The starting design was a nanobody (VHH) of 123 residues: EVQLVESGGGLVQPGGSLTLSCAASGFTFSDNPFAWYRQAPGKKRELVAGINSSGITNYMDSVKGRFTISRDNAKNSVYLQMNSLRAEDTAVYYCATSLNYYDYGYEYRRSLWGQGTLVTVSS

Its target was a CHY-type domain-containing protein from the Terrabacteria group: MSIVPDDRPRVLGPVVDDMTRCVHYQGPTDIIAIRFACCGEYYPCHRCHEETVKHATQQWAAHERDRRAILCGACGHELTIAEYFAATACPRCSALFNERCALHREHYFQLDRS

This is the structural model for those sequences.
């Protein structure tokens, strides 16, 4: 739970706490939200987005990795996609990110070819 | 039975040390991240330290340099070494991890918490 006065972006979907955990994923490291390329809004996960919106999901393009699209729910810091791909923890507050998120990057981001 | 059991809490003087242990059973230990949280009377539960399955750690600012989280996959245990204890470290300490489960074919994760172990730091 964050108690810092909050200029952070809103997070949509079925959120269950201030660290952006959702009804689907509530482990200790499930603390990020993703800004979706198709609508520009933050959701905790792709399932939250799918269940909330009527439009098709669009990935961020491989050349768009300088865009800010990841929110740390622990402190409100926003990361670029490039920073997120390189990180195991939030660069601002050191809260650990879920290491299994790398397995699901294709929901949000175009991945490089081999 | 799936559970986390903390131990090692007690009464210590300021400047003292304690080692907390968290024994896990009933699930695959090595695939999961673990964290220590604490809750003092009248306060919300706060993250103290975390460790992922690769051994990468994080700490809240007020405990950096004093506390060390570690894991032993052979013993299915997580530890919190607490040094240079202060009165403000007094709290019930909880070990936590995530459990993956399936409902109607969909994957979910929920937190699993131990019952907690009390640490009291007083002169």
């Amino acid at each position: 739970m964050s108690i810092v006065p909050d200029d952070r972006p809103r997070v949509l979907g079925p959120v269950v706490d201030d660290m952006t955990r959702c009804v689907h994923y509530q482990g200790p490291t499930d603390i990020i939200a993703i800004r979706f390329a198709c609508c520009g809004e933050y959701y905790p996960c792709h399932r939250c987005h799918e269940e909330t919106v009527k439009h098709a999901t669009q990935q961020w393009a491989a050349h768009e990795r300088d865009r800010r699209a990841i929110l740390c729910g622990a402190c409100g810091h926003e990361l670029t996609i490039a920073e997120y791909f390189a990180a195991t923890a939030c660069p601002r507050c050191s809260a650990l990110f879920n290491e299994r998120c790398a397995l699901h990057r294709e929901h949000y981001f175009q991945l490089d070819r081999s | 039975e799936v559970q986390l059991v903390e131990s090692g809490g007690g009464l210590v003087q300021p400047g003292g040390s304690l080692t907390l242990s968290c024994a896990a059973s009933g699930f695959t230990f090595s695939d999961n991240p673990f964290a220590w949280y604490r809750q003092a009377p009248g306060k919300k539960r706060e993250l103290v330290a975390g460790i992922n399955s690769s051994g990468i750690t994080n700490y809240m600012d007020s405990v950096k340099g004093r506390f060390t989280i570690s894991r032993d996959n052979a013993k299915n245990s997580v530890y919190l070494q607490m040094n240079s204890l202060r009165a403000e470290d007094t709290a019930v300490y909880y070990c936590a991890t995530s459990l993956n489960y399936y409902d109607y074919g969909y994957e979910y994760r929920r937190s699993l918490w131990g019952q907690g172990t009390l640490v009291t730091v007083s002169s």

Nothing was tested at the bench, and all structures and effects on binding are a model's predictions. Residues are numbered sequentially along each chain, not by an antibody scheme.

The nanobody sat mostly on target loops. In CDR3, R109 paired its backbone with target H24 and Q26 and formed a salt bridge with target D30, while Y106, E107 and Y108 gathered around target R47. In CDR2, N52 and S53 met target E99, and N58 lay against target S94, A95 and L96. P33 of CDR1 rested on target T29. Each mutant was made from the working design, the best so far, and compared with it.

The first mutant combined S54G and S111N. S54 had grazed target E99, and S111 had hydrogen-bonded to the backbone of target Q26. The predicted effect was strongly negative, and no reliable pose emerged. Asparagine may have crowded the pairing with Q26, or glycine may have loosened CDR2, but the two were not separated.

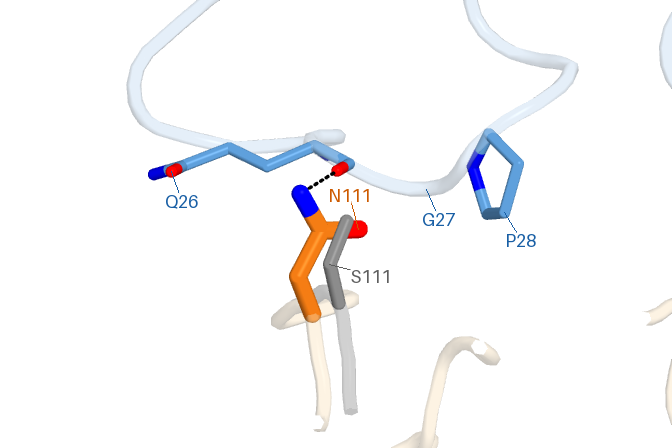
S111N near target Q26, G27 and P28, with the old side chain gray, the new one orange and target residues blue. In every panel, a dashed line is a polar contact in that particular model; a bond that most other predictions lack is treated as absent in the text.

N52V replaced an asparagine that lay against target E99. On the starting design, this was expected to hurt. The model could not place the mutant with confidence, so there were no contacts to explain the result.

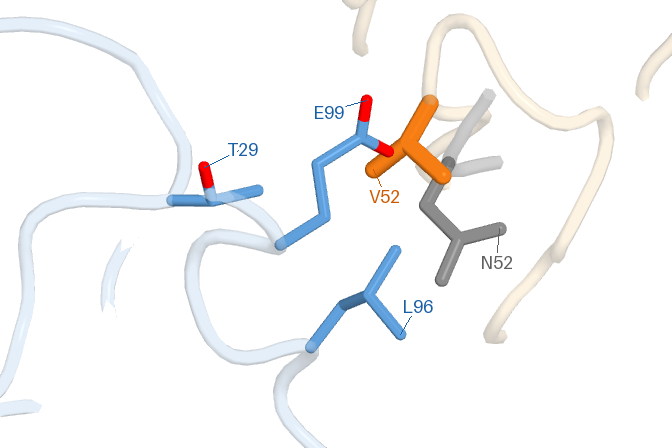
N52V beside target T29, L96 and E99.

N58G removed a side chain that had hydrogen-bonded to the backbone of target S94 and pressed against target S94, A95 and L96. The mutation was predicted to be helpful and entered the working design. G58 only brushed S94 and L96, but the binder's framework gained contacts: Y37 hydrogen-bonded to target R21, and L47 settled against target M19 and A95. Removing the side chain probably let this face of the nanobody sit closer.

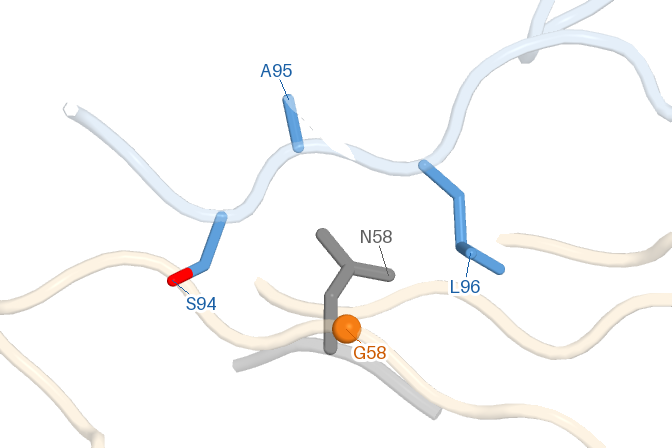
N58G beside target S94, A95 and L96.

N52V was then paired with G58I, changing the residue against target E99 and the glycine near target S94 and L96. The pair was expected to hurt badly, and it gave no dependable pose. A branched side chain at 58 might have undone the closer fit, although valine could have shared the blame.

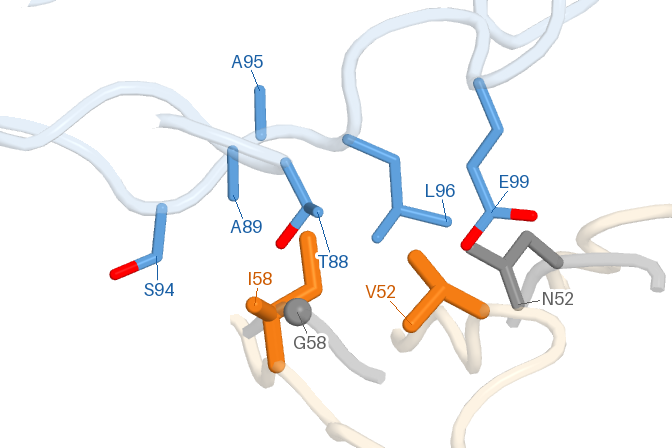
G58I and N52V with target S94, A95, L96 and E99.

S54M lengthened a residue that just reached target E99. It was predicted to be harmless, but brought no gain and was not kept. Methionine also made only glancing contact, while binder N52 gained a hydrogen bond to E99. Position 54 seemed to have room to spare.

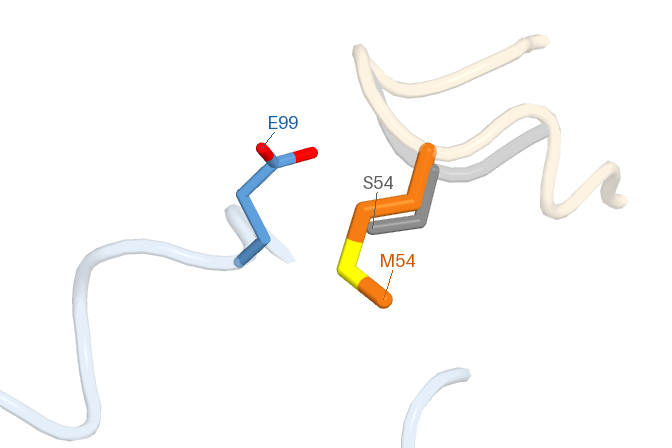
S54M next to target E99.

In CDR3, S98L enlarged a serine in light contact with target G27 and P28. The mutation was predicted to be very harmful. No trustworthy pose was found, and a plausible reading is that leucine could not fit between the nanobody and this target loop.

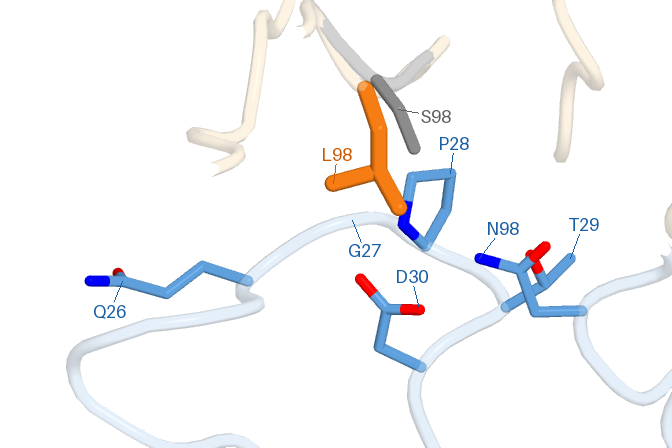
S98L laid onto the earlier design's pose, near target Q26, G27, P28 and T29.

N52Y and G58I added bulk where asparagine had leaned on target E99 and glycine had skimmed target S94 and L96. Their predicted effect was large and negative, with no convincing placement on the target. Both mutants carrying I58 had now fared badly, consistent with a shortage of space there, though neither isolated it.

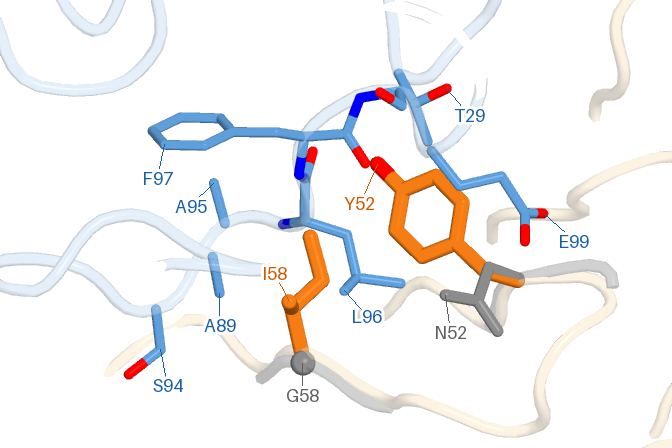
N52Y and G58I laid onto the earlier design's pose, near target S94, A95, L96 and E99.

Y108N removed a ring that lay against target H24 and R47 and hydrogen-bonded to the latter. Binding was expected to stay about the same, and the working design kept tyrosine. N108 lost the packing but still bonded to R47, which suggested that a polar contact could suffice here.

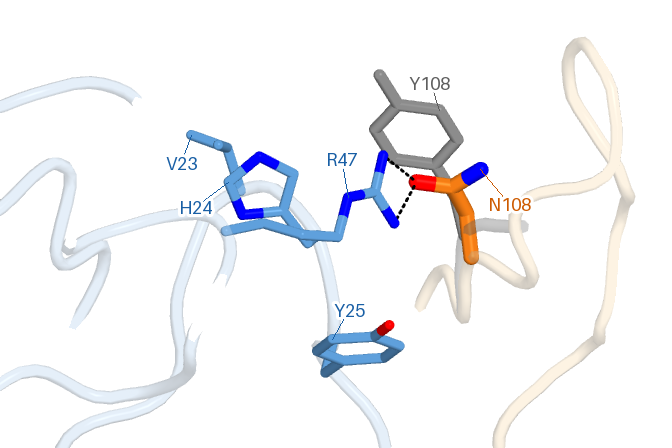
Y108N with target V23, H24, Y25 and R47.

I56T came together with R109Y. I56 had lightly touched target T88 and L96, while R109 had backbone bonds to target H24 and Q26, packing against target Y25 and the salt bridge to target D30. The predicted effect was neutral, and neither mutation was retained. T56 kept the light contacts, and Y109 kept the backbone bonds and packing. The salt bridge disappeared, as did the contact of binder L47 with target A95. The charge at 109 thus looked dispensable, unless threonine compensated for it.

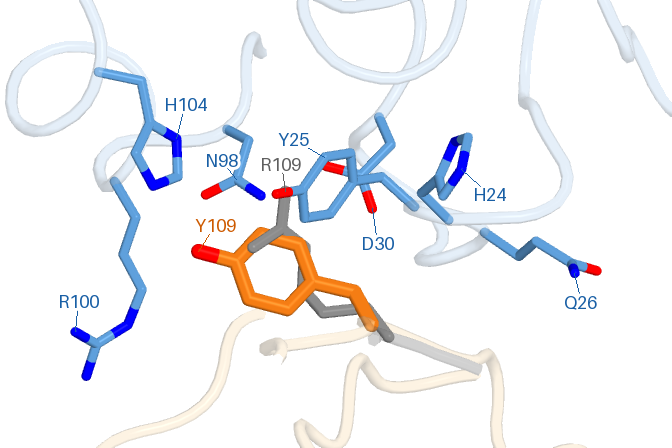
R109Y with target H24, Y25, Q26 and D30.

S53D altered a serine that hydrogen-bonded to target E99 through both backbone and side chain. This was predicted to be harmful. Both bonds were lost, and the new carboxylate sat close to that of E99. Repulsion probably added to the cost, which a new bond from binder N52 to E99 did not offset.

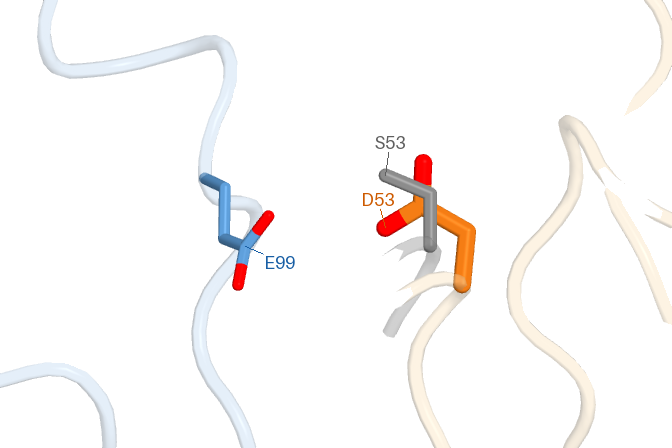
S53D next to target E99.

In CDR1, D31W replaced an aspartate at the fringe of target R100. It was expected neither to help nor to hurt, and was set aside. Tryptophan made equally little contact, so the position probably lay too far out to matter much.

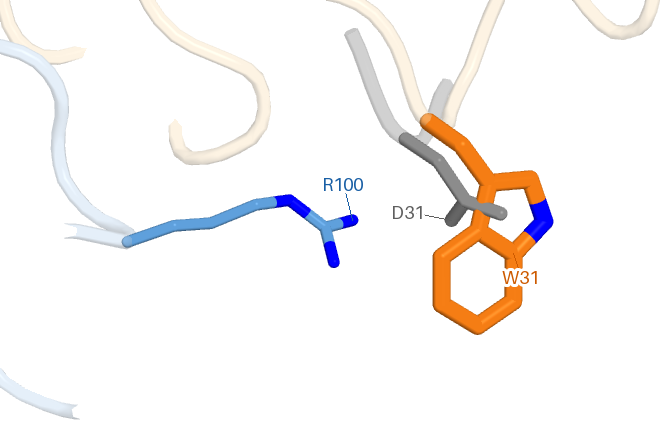
D31W next to target R100.

S53N put a neutral amide in place of the serine doubly bonded to target E99. The predicted effect was negative. N53 scarcely reached E99, and although binder N52 gained a bond to that glutamate, binder L47 lost its packing against target A95. Since an uncharged replacement also did poorly, serine's hydrogen bonds seemed to matter in their own right.

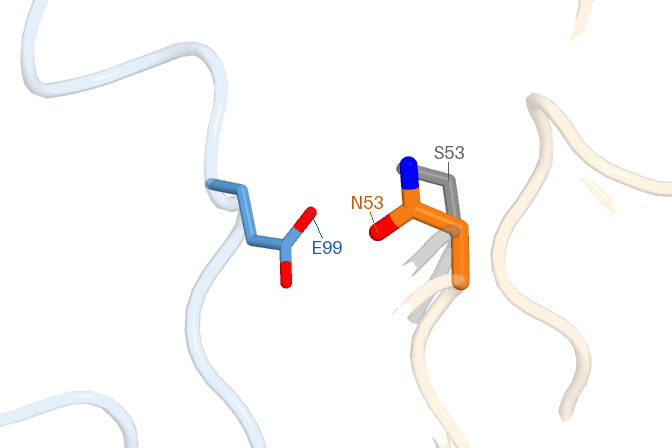
S53N next to target E99.

Y106F took the hydroxyl off a ring resting on target R47. The change was expected to hurt. Phenylalanine still rested on R47, while elsewhere binder M60 lost contact with target C93. The local contacts did not explain why the hydroxyl should matter.

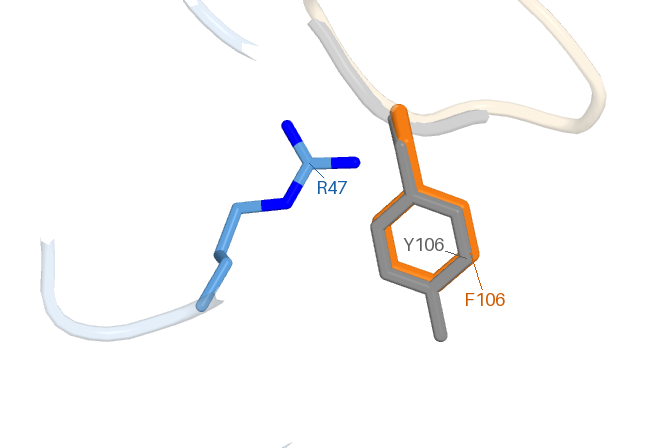
Y106F next to target R47.

N52R and S53Y enlarged two neighbors of target E99, the first packed against it and the second hydrogen-bonded to it. Together they were predicted to be harmful. Yet R52 bonded to the backbone of target F97 and N98 and lay against target T88 and E99. Y53 kept its backbone bond and contacted target E99 and R100, and binder S54 gained bonds to E99. Losing the serine hydroxyl or accommodating two large residues may have cost more than these contacts returned.

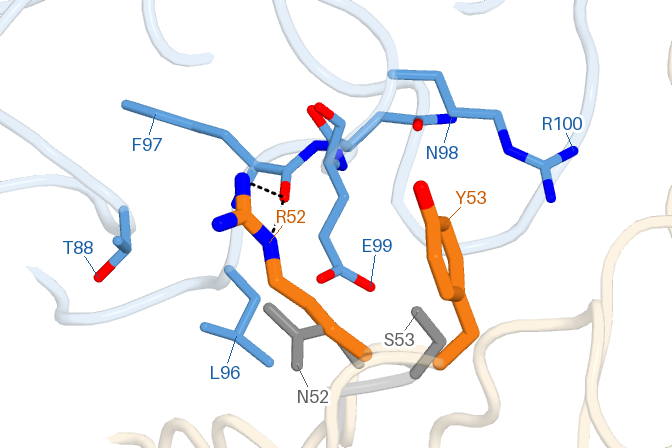
N52R and S53Y with target T88, F97, N98, E99 and R100.

N52K placed a positive charge where asparagine had touched target E99. Its predicted effect was negative. Lysine bonded to the backbone of target T88 and F97 and lay along target L96 and E99 without forming a salt bridge, while binder L47 came away from target M19. The long side chain may have shifted the nanobody at the framework's expense.

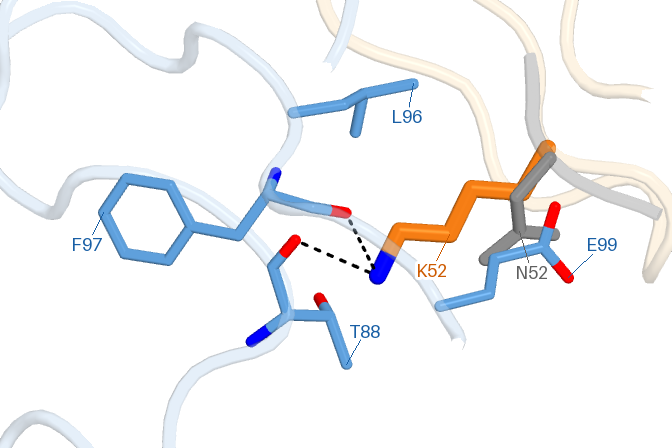
N52K with target T88, L96, F97 and E99.

G50V added a side chain at a glycine that had hardly reached target L96. It was predicted to be harmless but no improvement, so glycine stayed. V50 and binder N52 both packed against L96, and binder S54 bonded to target E99. However, binder Y37, L47 and M60 lost contacts with target P28, A95 and C93, respectively. The gains in CDR2 and losses in the framework may have cancelled.

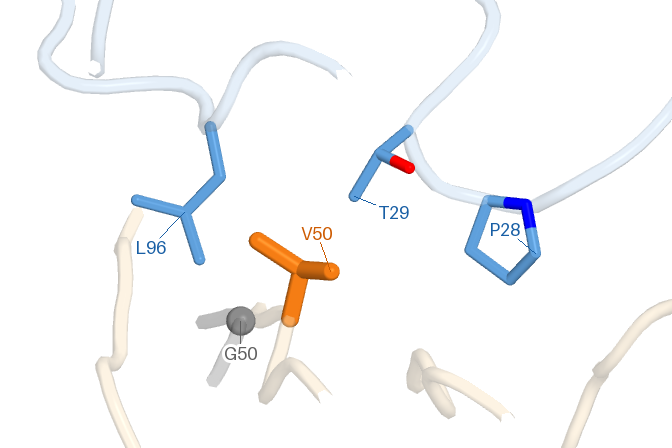
G50V with target P28, T29 and L96.

S53K and R109L changed the serine bonded to target E99 and the arginine that engaged target H24, Y25, Q26 and D30. This mutant was expected to hurt binding severely, and it could not be placed reliably. Disturbing two anchoring sites at once was a likely cause, with each mutation's share unknown.

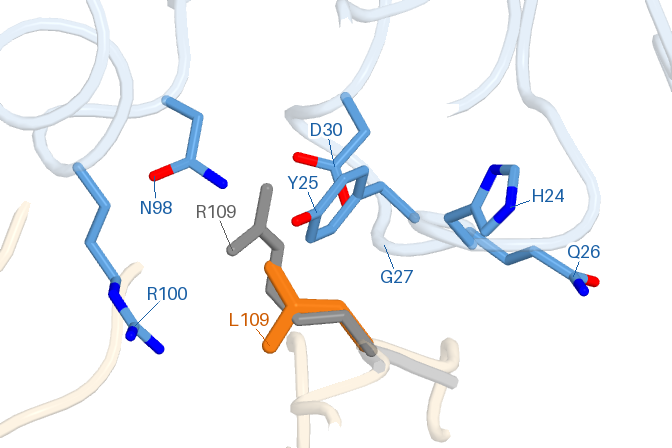
R109L with target H24, Y25, Q26 and D30.

N52V was next combined with R110K. N52 had lain against target E99, and R110 had brushed target Q26 and G27. The predicted effect was positive, and both mutations joined the working design. V52 packed against target L96 as well as E99, while K110 grazed only Q26. Binder S54 gained a bond to E99, binder S111 rearranged its bonds to Q26, and binder Y37 lost one to the backbone of target P28. Valine plausibly suited the nonpolar L96, but alone on the starting design it had been predicted to hurt. The gain could therefore have come from K110, or from valine in the company of G58 or K110.

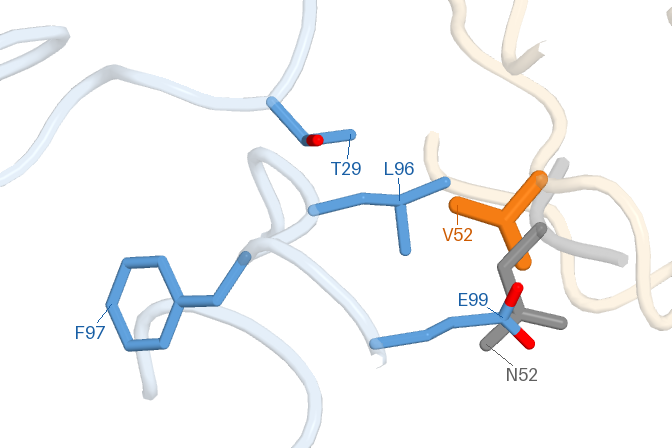
N52V with target T29, L96, F97 and E99.

P33L and I51Y replaced a proline now resting on target P28 and an isoleucine at the edge of target L96. The pair was predicted to be highly harmful and was dropped. With no credible pose, the cause remained uncertain, though losing proline's rigidity or forcing a ring into the base of CDR2 could have distorted the loops.

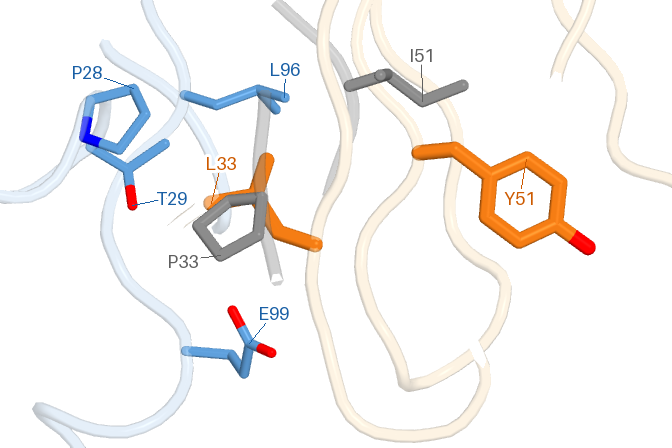
P33L and I51Y with target P28, T29, L96 and E99.

The best design overall carried N52V, N58G and R110K. It was predicted to be far better than the start, with moderate confidence in its modelled interface.

Its sequence was: EVQLVESGGGLVQPGGSLTLSCAASGFTFSDNPFAWYRQAPGKKRELVAGIVSSGITGYMDSVKGRFTISRDNAKNSVYLQMNSLRAEDTAVYYCATSLNYYDYGYEYRKSLWGQGTLVTVSS

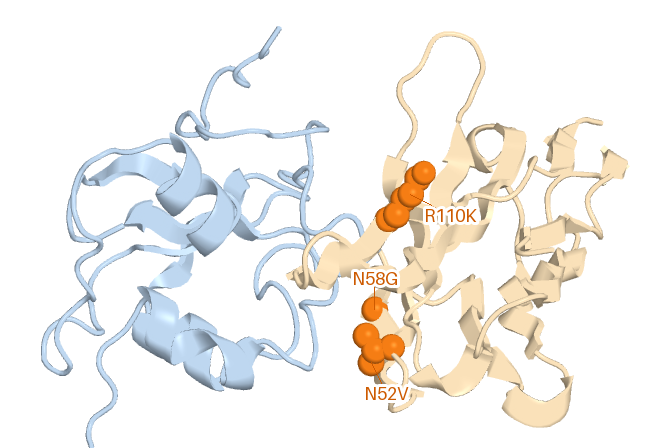
The final complex, with the target pale blue, the binder pale orange and side chains that differ from the start as orange spheres.

The predictions favor a binder that holds this target with its CDRs and framework together. In CDR3, positions 109 and 111 hydrogen-bond to the target's H24 to Q26 stretch, where backbone pairing appears more important than the salt bridge to target D30. Around target R47, tyrosine is preferred to phenylalanine at 106, while 108 accepts a smaller hydrogen-bonding residue. In CDR2, serine at 53 is the favored partner for target E99, supported by the more tolerant S54. Valine at 52 fits against target L96, though it was favored only alongside G58 and K110. Glycine at 58 seems to let framework Y37 and L47 reach target R21, M19 and A95. Binder P33 and A35 cover target P28, and binder K44 adds a salt bridge to target D18.

The predictions argue against acidic or larger residues at 53, long basic residues at 52, and bulk at 98 and probably 58. A lightly touching position does not always have free space, and extra contacts at one site are worth having only if the rest of the interface stays seated.